The target was TusB from Gammaproteobacteria, a subunit of a sulfurtransferase complex, and the binder was a nanobody of 122 residues.

Target sequence: MILHTINKPAALRLCEKLIQADDQVILIEEGVYLANTDMPGEVSVICTDAMARGWDVGDVKQIDYAEFVSLTVQAEKVCNWF

Starting nanobody: QVQLVESGGGSVQAGGSLRLSCAASGSDIIIEAGGWYRQAPGKQRELVAAIIRSGITYYADFVKGRFTISRDNAKNTVYLQMNSLKPEDTAVYYCKALIAYRADHMEGDNYWGQGTQVTVSS

In silico complex, binder last:
Amino acid sequence: MILHTINKPAALRLCEKLIQADDQVILIEEGVYLANTDMPGEVSVICTDAMARGWDVGDVKQIDYAEFVSLTVQAEKVCNWF
Amino acid sequence: QVQLVESGGGSVQAGGSLRLSCAASGSDIIIEAGGWYRQAPGKQRELVAAIIRSGITYYADFVKGRFTISRDNAKNTVYLQMNSLKPEDTAVYYCKALIAYRADHMEGDNYWGQGTQVTVSS
Repeated sequence: MILHTINKPAALRLCEKLIQADDQVILIEEGVYLANTDMPGEVSVICTDAMARGWDVGDVKQIDYAEFVSLTVQAEKVCNWF
Repeated sequence: QVQLVESGGGSVQAGGSLRLSCAASGSDIIIEAGGWYRQAPGKQRELVAAIIRSGITYYADFVKGRFTISRDNAKNTVYLQMNSLKPEDTAVYYCKALIAYRADHMEGDNYWGQGTQVTVSS
């Protein structure tokens, strides 16, 4: 299980075939625009980034940056798609 | 090969302070994220605090402002300053670090330290 971090919609094309169903995906910055779209993996979105952009994330799990830090350190492996 | 070297543990009376250090050995590496876990006898290992390279931090609720995590990028070291220690803080403290190479901005792997005992007597 890998933690994937995506910071913009365009980065999805680099990683979408590499994300497994049980991997975690964290949407940060402009990556929040991928929330409530068809995404691989277990998706969470940074609440403050979505609020700052006025983006409706639907039922996607919302986390803050402190939780993002905790998830990053807890992961066995991290891949950043920026 | 990356190794994490922990130091700073020991025995202290309640109300005292200790500073834990976790140094990552190796050249051409970066600590992308570092953290401290603790495990008391008969309990599950639990995350205490974490910090990423940008400086954003996480603290467990039981810390309540008593501990401060920090990092020194030049020394590849993560610190946990523990103040106002209580007997319930007695545990083995483990460093965990997500290590990346500068040329590989896409991936990082986590490594564990050996653990250091912290004992707080009343």

The site combined a helical surface, including target Y65, V69, S70 and V73, with a short loop and a strand running from K77 to W81. The nanobody's CDR2 and framework L47 rested on the helix, while CDR3 followed the loop and strand. Residues are numbered sequentially, without an antibody scheme; those named from 65 to 82 belong to the target, and all substitutions are in the binder.

The structures and the effects on the interface were all computed, and none was measured. Each design was made from, and compared with, the best one so far, called the parent.

## Design 1: G35W/L98S/G108I

G35W/L98S/G108I was predicted to be severely damaging, and no reliable complex emerged. In the parent, G35 of CDR1 grazed target V73, while L98 and G108 of CDR3 met V78 through packing and backbone hydrogen bonding, respectively. Crowding at the glycines or loss of the leucine's nonpolar surface could each have contributed.

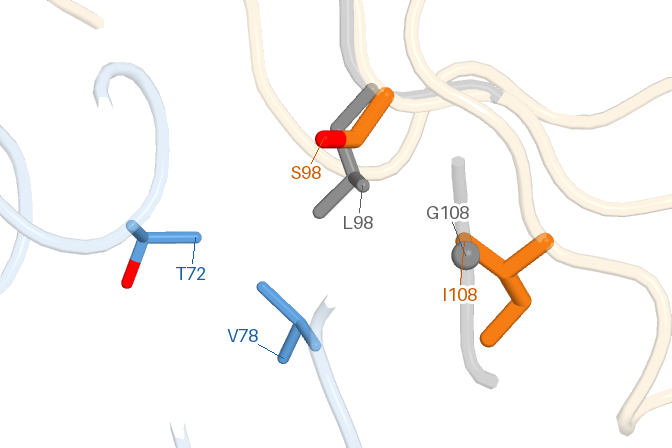
G108I and L98S overlaid on the parent's pose near target T72 and V78, with old side chains gray, new ones orange and target residues blue. Each close-up shows one of several predicted models, with close polar atoms joined by dashes; the text follows the consensus of the predictions, so the two can differ.

## Design 2: K96E

K96E alone brought a large predicted loss, leaving the binding pose uncertain. The CDR3 lysine had hydrogen-bonded to the backbone of target V73 and Q74. Carbonyl oxygens at the end of a helix suit a positively charged donor, whereas glutamate is shorter, cannot donate these bonds and would probably be repelled.

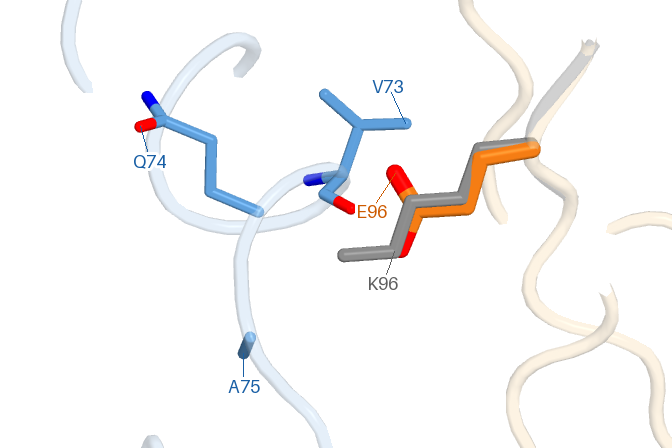
K96E overlaid on the parent's pose beside target V73, Q74 and A75.

## Design 3: G35R/I56V/Y58S

G35R/I56V/Y58S ranked far worse and could not be placed confidently. In CDR2, I56 had covered target Y65 and V69, and Y58 had covered V69 and S70. Shortening both may have uncovered the helix, although the long, charged arginine introduced near V73 was an equally possible cause.

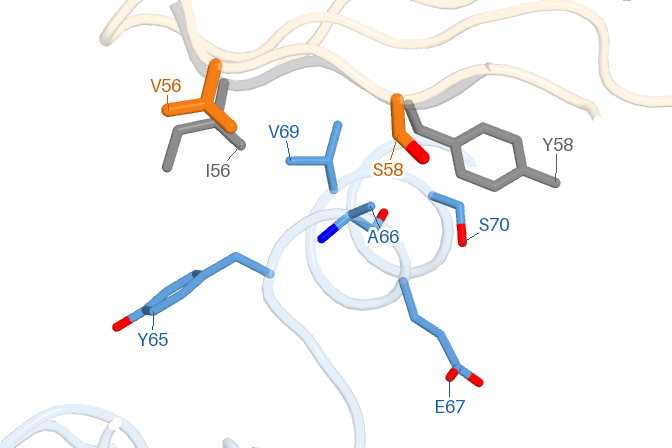
Y58S and I56V overlaid on the parent's pose near target Y65, V69 and S70.

## Design 4: I30V/D104N/M106R

I30V/D104N/M106R was predicted to be advantageous and became the parent. In CDR3, R106 kept methionine's backbone hydrogen bond with target N80 but packed against F82 instead of W81, a role that arginine's long, partly aliphatic side chain can fill. Binder N110 also gained contacts with T72 and V73. Positions 30 and 104 had no persistent target contact before or after, but the gain could not be assigned to any one substitution.

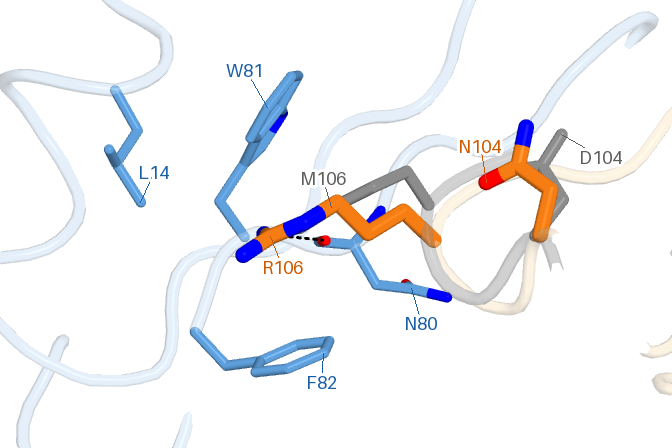
M106R and D104N near target N80, W81 and F82.

## Design 5: K96W/R106I/N110T

With K96W/R106I/N110T came a severe predicted loss and no dependable pose. The parent's K96 and N110 had together hydrogen-bonded to the target backbone from T72 to E76, while R106 lay against F82. Replacing the lysine was a plausible cause, given Design 2, though the branched residues at 106 and 110 might also have disturbed CDR3.

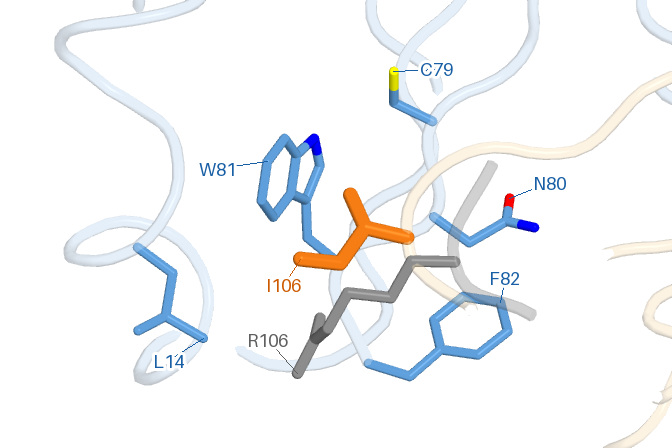
R106I near target N80, W81 and F82.

## Design 6: I52W/G108V

I52W/G108V was predicted to be tolerated, without displacing the parent. In CDR2, W52 added target F68 to the isoleucine's contacts with V69 and T72. V108 kept the backbone bond to V78 and also packed against it. Meanwhile, binder R106 lost its packing on F82, and E107 its packing on K77 and C79. Both sites evidently had room, but the added contacts may have been offset along the strand.

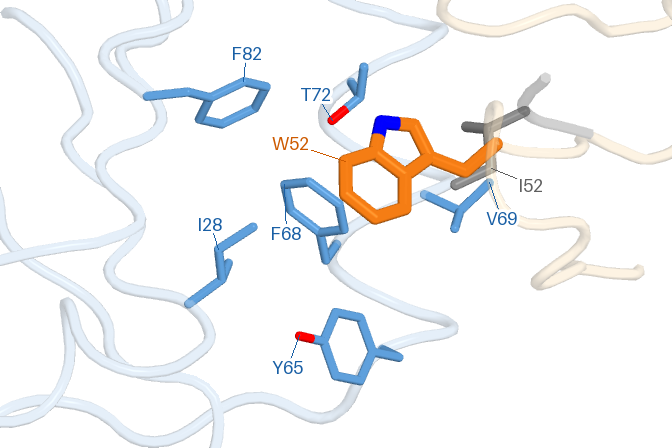
I52W near target F68, V69 and T72.

## Design 7: I56R/R106L

I56R/R106L ranked level with the parent, which was retained. R56 still lay against target Y65 but no longer against V69, and L106 gave up F82 while preserving the backbone bond to N80. Other contacts shifted in both directions, including a new hydrogen bond from binder E32 to N80. Position 106 seemed to accept quite different side chains while its backbone stayed paired.

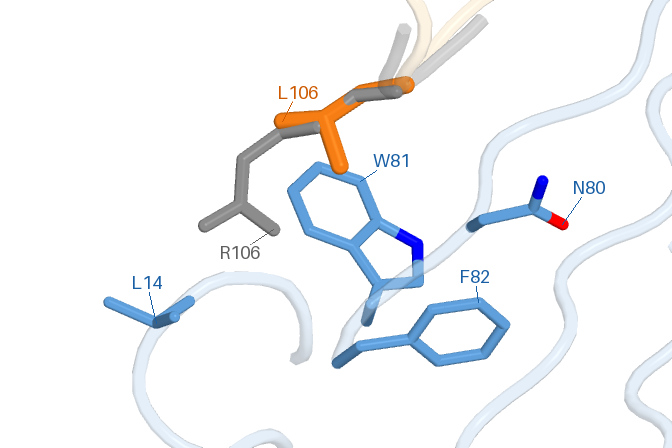
R106L near target N80, W81 and F82.

## Design 8: L98Y

L98Y was predicted to be damaging and was dropped. Tyrosine preserved leucine's packing on target V78, reached K77 and added a hydrogen bond to the V78 backbone. However, binder K96 lost its bond to Q74, and R106 and E107 lost packing on F82 and C79. The larger ring may have made its own contacts by displacing its neighbors.

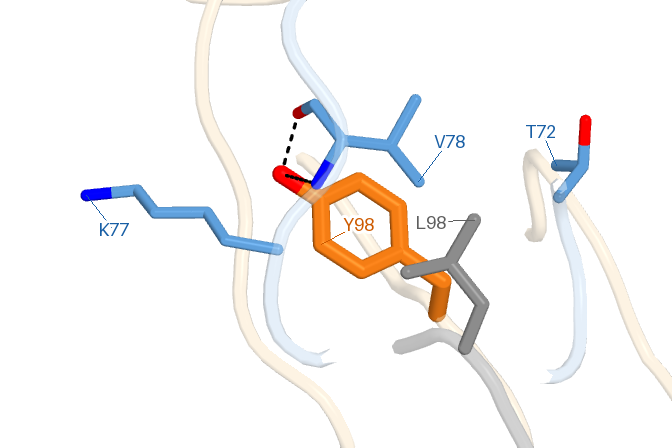
L98Y near target T72, K77 and V78.

## Design 9: D109Y

D109Y gave a predicted gain and was carried forward. The CDR3 aspartate had formed a salt bridge with target K77; tyrosine instead hydrogen-bonded to that lysine and packed against it, although binder R106 lost contact with F82. An aromatic ring can cover lysine's hydrocarbon stem, which may have been worth more than a second acidic partner alongside binder E107.

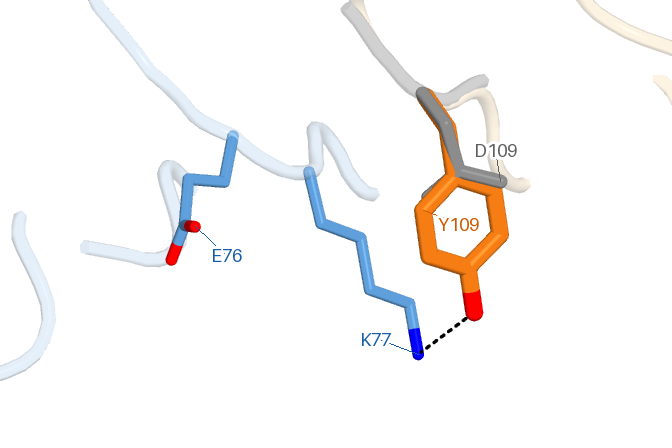
D109Y beside target E76 and K77.

## Design 10: E107L

E107L ranked worse, so the glutamate stayed. It had provided both packing and a salt bridge to target K77, whereas leucine only brushed V78 and C79. Binder Y109 also lost its hydrogen bond to K77. The remaining acid probably helped hold the lysine in position for both partners.

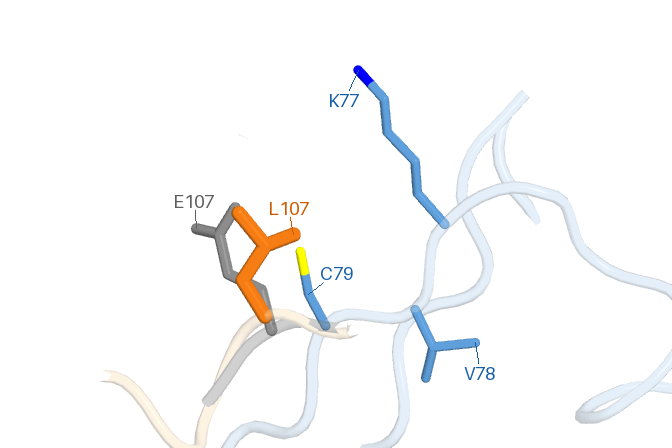
E107L near target K77, V78 and C79.

## Design 11: H105L/G108A

H105L/G108A was predicted to be advantageous and supplied the next parent. The local CDR3 contacts hardly changed: position 105 still skimmed target N80, and A108 retained the backbone bond to V78. Elsewhere, binder E32 bonded to N80, K96 bonded to the A75 backbone and L98 reached V73, while N110 lost contacts with T72, V73 and A75. Alanine may have steadied the paired backbone by limiting its flexibility, but its effect was not isolated.

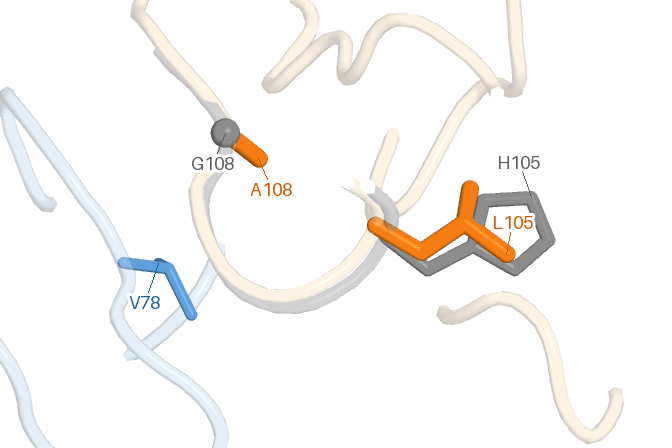
G108A and H105L, with target V78.

## Design 12: L105A

L105A was predicted to be neutral, and the parent kept its leucine. The marginal contact with target N80 disappeared, and binder R106 packed there instead. The leucine side chain therefore seemed dispensable, suggesting that the preceding gain came from A108, from removing histidine, or from both.

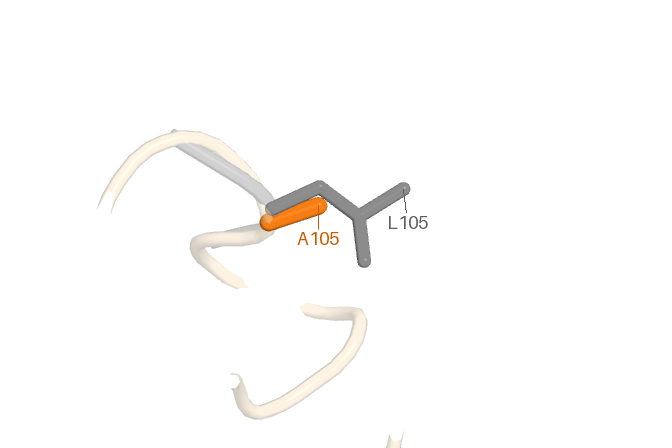
L105A, with no target residue close enough to be drawn.

## Design 13: I56F/Y58R/L98I

I56F/Y58R/L98I produced a predicted loss and was set aside. F56 kept target Y65 but lost V69, and I98 kept V78 but lost V73. R58 still packed on A66 and V69, exchanging its packing on S70 for a hydrogen bond, while framework L47 lost S70 and V73. Thinner coverage of the helix's valines was a likely cause, though no single substitution could be blamed.

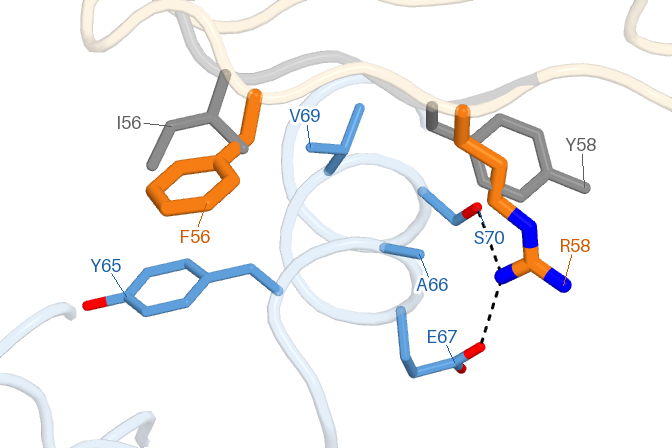
Y58R and I56F near target Y65, A66, V69 and S70.

## Design 14: G35V/I52T/Y109I

G35V/I52T/Y109I ranked far below the parent, with no trustworthy pose. I52 had packed against target F68, V69 and T72, a largely nonpolar patch less suited to the small, polar threonine. The design also removed the ring beside K77 and added bulk at G35, near V73. Any of these changes might have mattered.

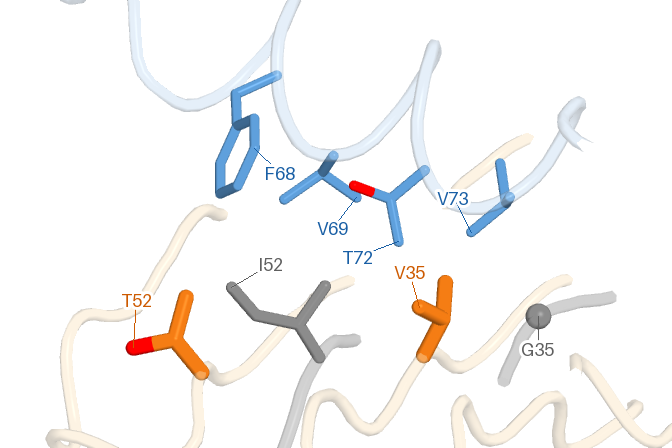
I52T and G35V near target F68, V69, T72 and V73.

## Design 15: G34L

G34L was predicted to be tolerated but offered no gain and was not kept. Like glycine, the CDR1 leucine made only glancing contact with target V73, and binder K96 lost its packing on that residue. The added side chain apparently found little target surface to cover.

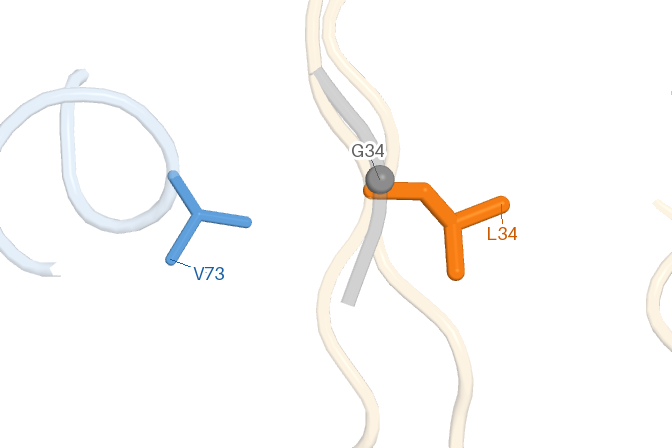
G34L near target V73.

## Design 16: A33E/A50L/A108P

A33E/A50L/A108P was predicted to be highly damaging, and its placement was unresolved. Binder A33 and A50 had fitted against target T72 and V73, where a charge or extra bulk might be hard to accommodate. Proline also lacks the amide hydrogen used in strand pairing, so it may have disrupted the bond between position 108 and V78. These possibilities were not separated.

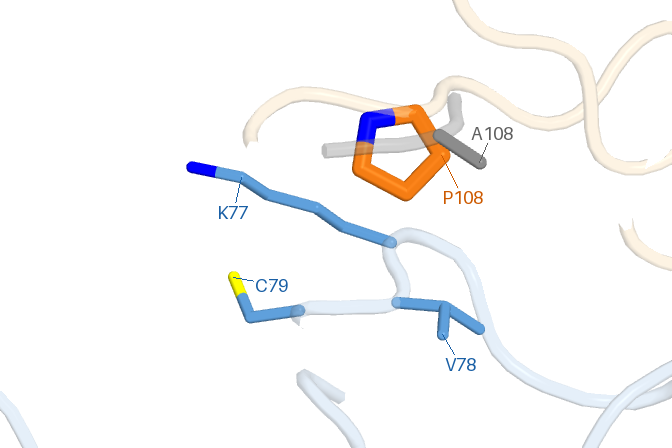
A108P overlaid on the parent's pose beside target K77, V78 and C79.

## The final design and the target's preferences

Design 11 was the best overall. It carried I30V/D104N/H105L/M106R/G108A/D109Y, had a confidently predicted interface and ranked far better than the starting nanobody.

Final nanobody: QVQLVESGGGSVQAGGSLRLSCAASGSDIVIEAGGWYRQAPGKQRELVAAIIRSGITYYADFVKGRFTISRDNAKNTVYLQMNSLKPEDTAVYYCKALIAYRANLREAYNYWGQGTQVTVSS

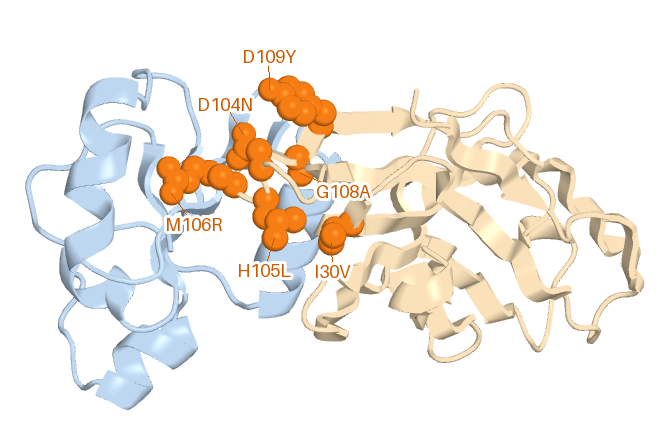
The whole final complex, with the target pale blue, the binder pale orange and side chains that differ from the start shown as orange spheres.

On the target helix, the predictions favored nonpolar coverage of V69 and V73 by binder L47, A50, I52, I56, Y58 and L98. Position 52 also accommodated tryptophan in one combination, whereas leucine was preferred to tyrosine at 98. At the helix end, they favored K96 as a positively charged donor to the target backbone.

Along the loop and strand, the predictions favored backbone pairing of binder positions 106, 108 and 110 with target N80, V78 and E76. The best design had arginine, alanine and asparagine there, with some latitude at 106 and 108. Target K77 was best served by an acid at 107 together with tyrosine at 109.

The clearest changes to avoid were an acid at 96, tyrosine at 98 and loss of the acid at 107. Enlarging G35, shrinking the CDR2 side chains on the helix and placing proline at 108 were also suspect, although each appeared only alongside other substitutions.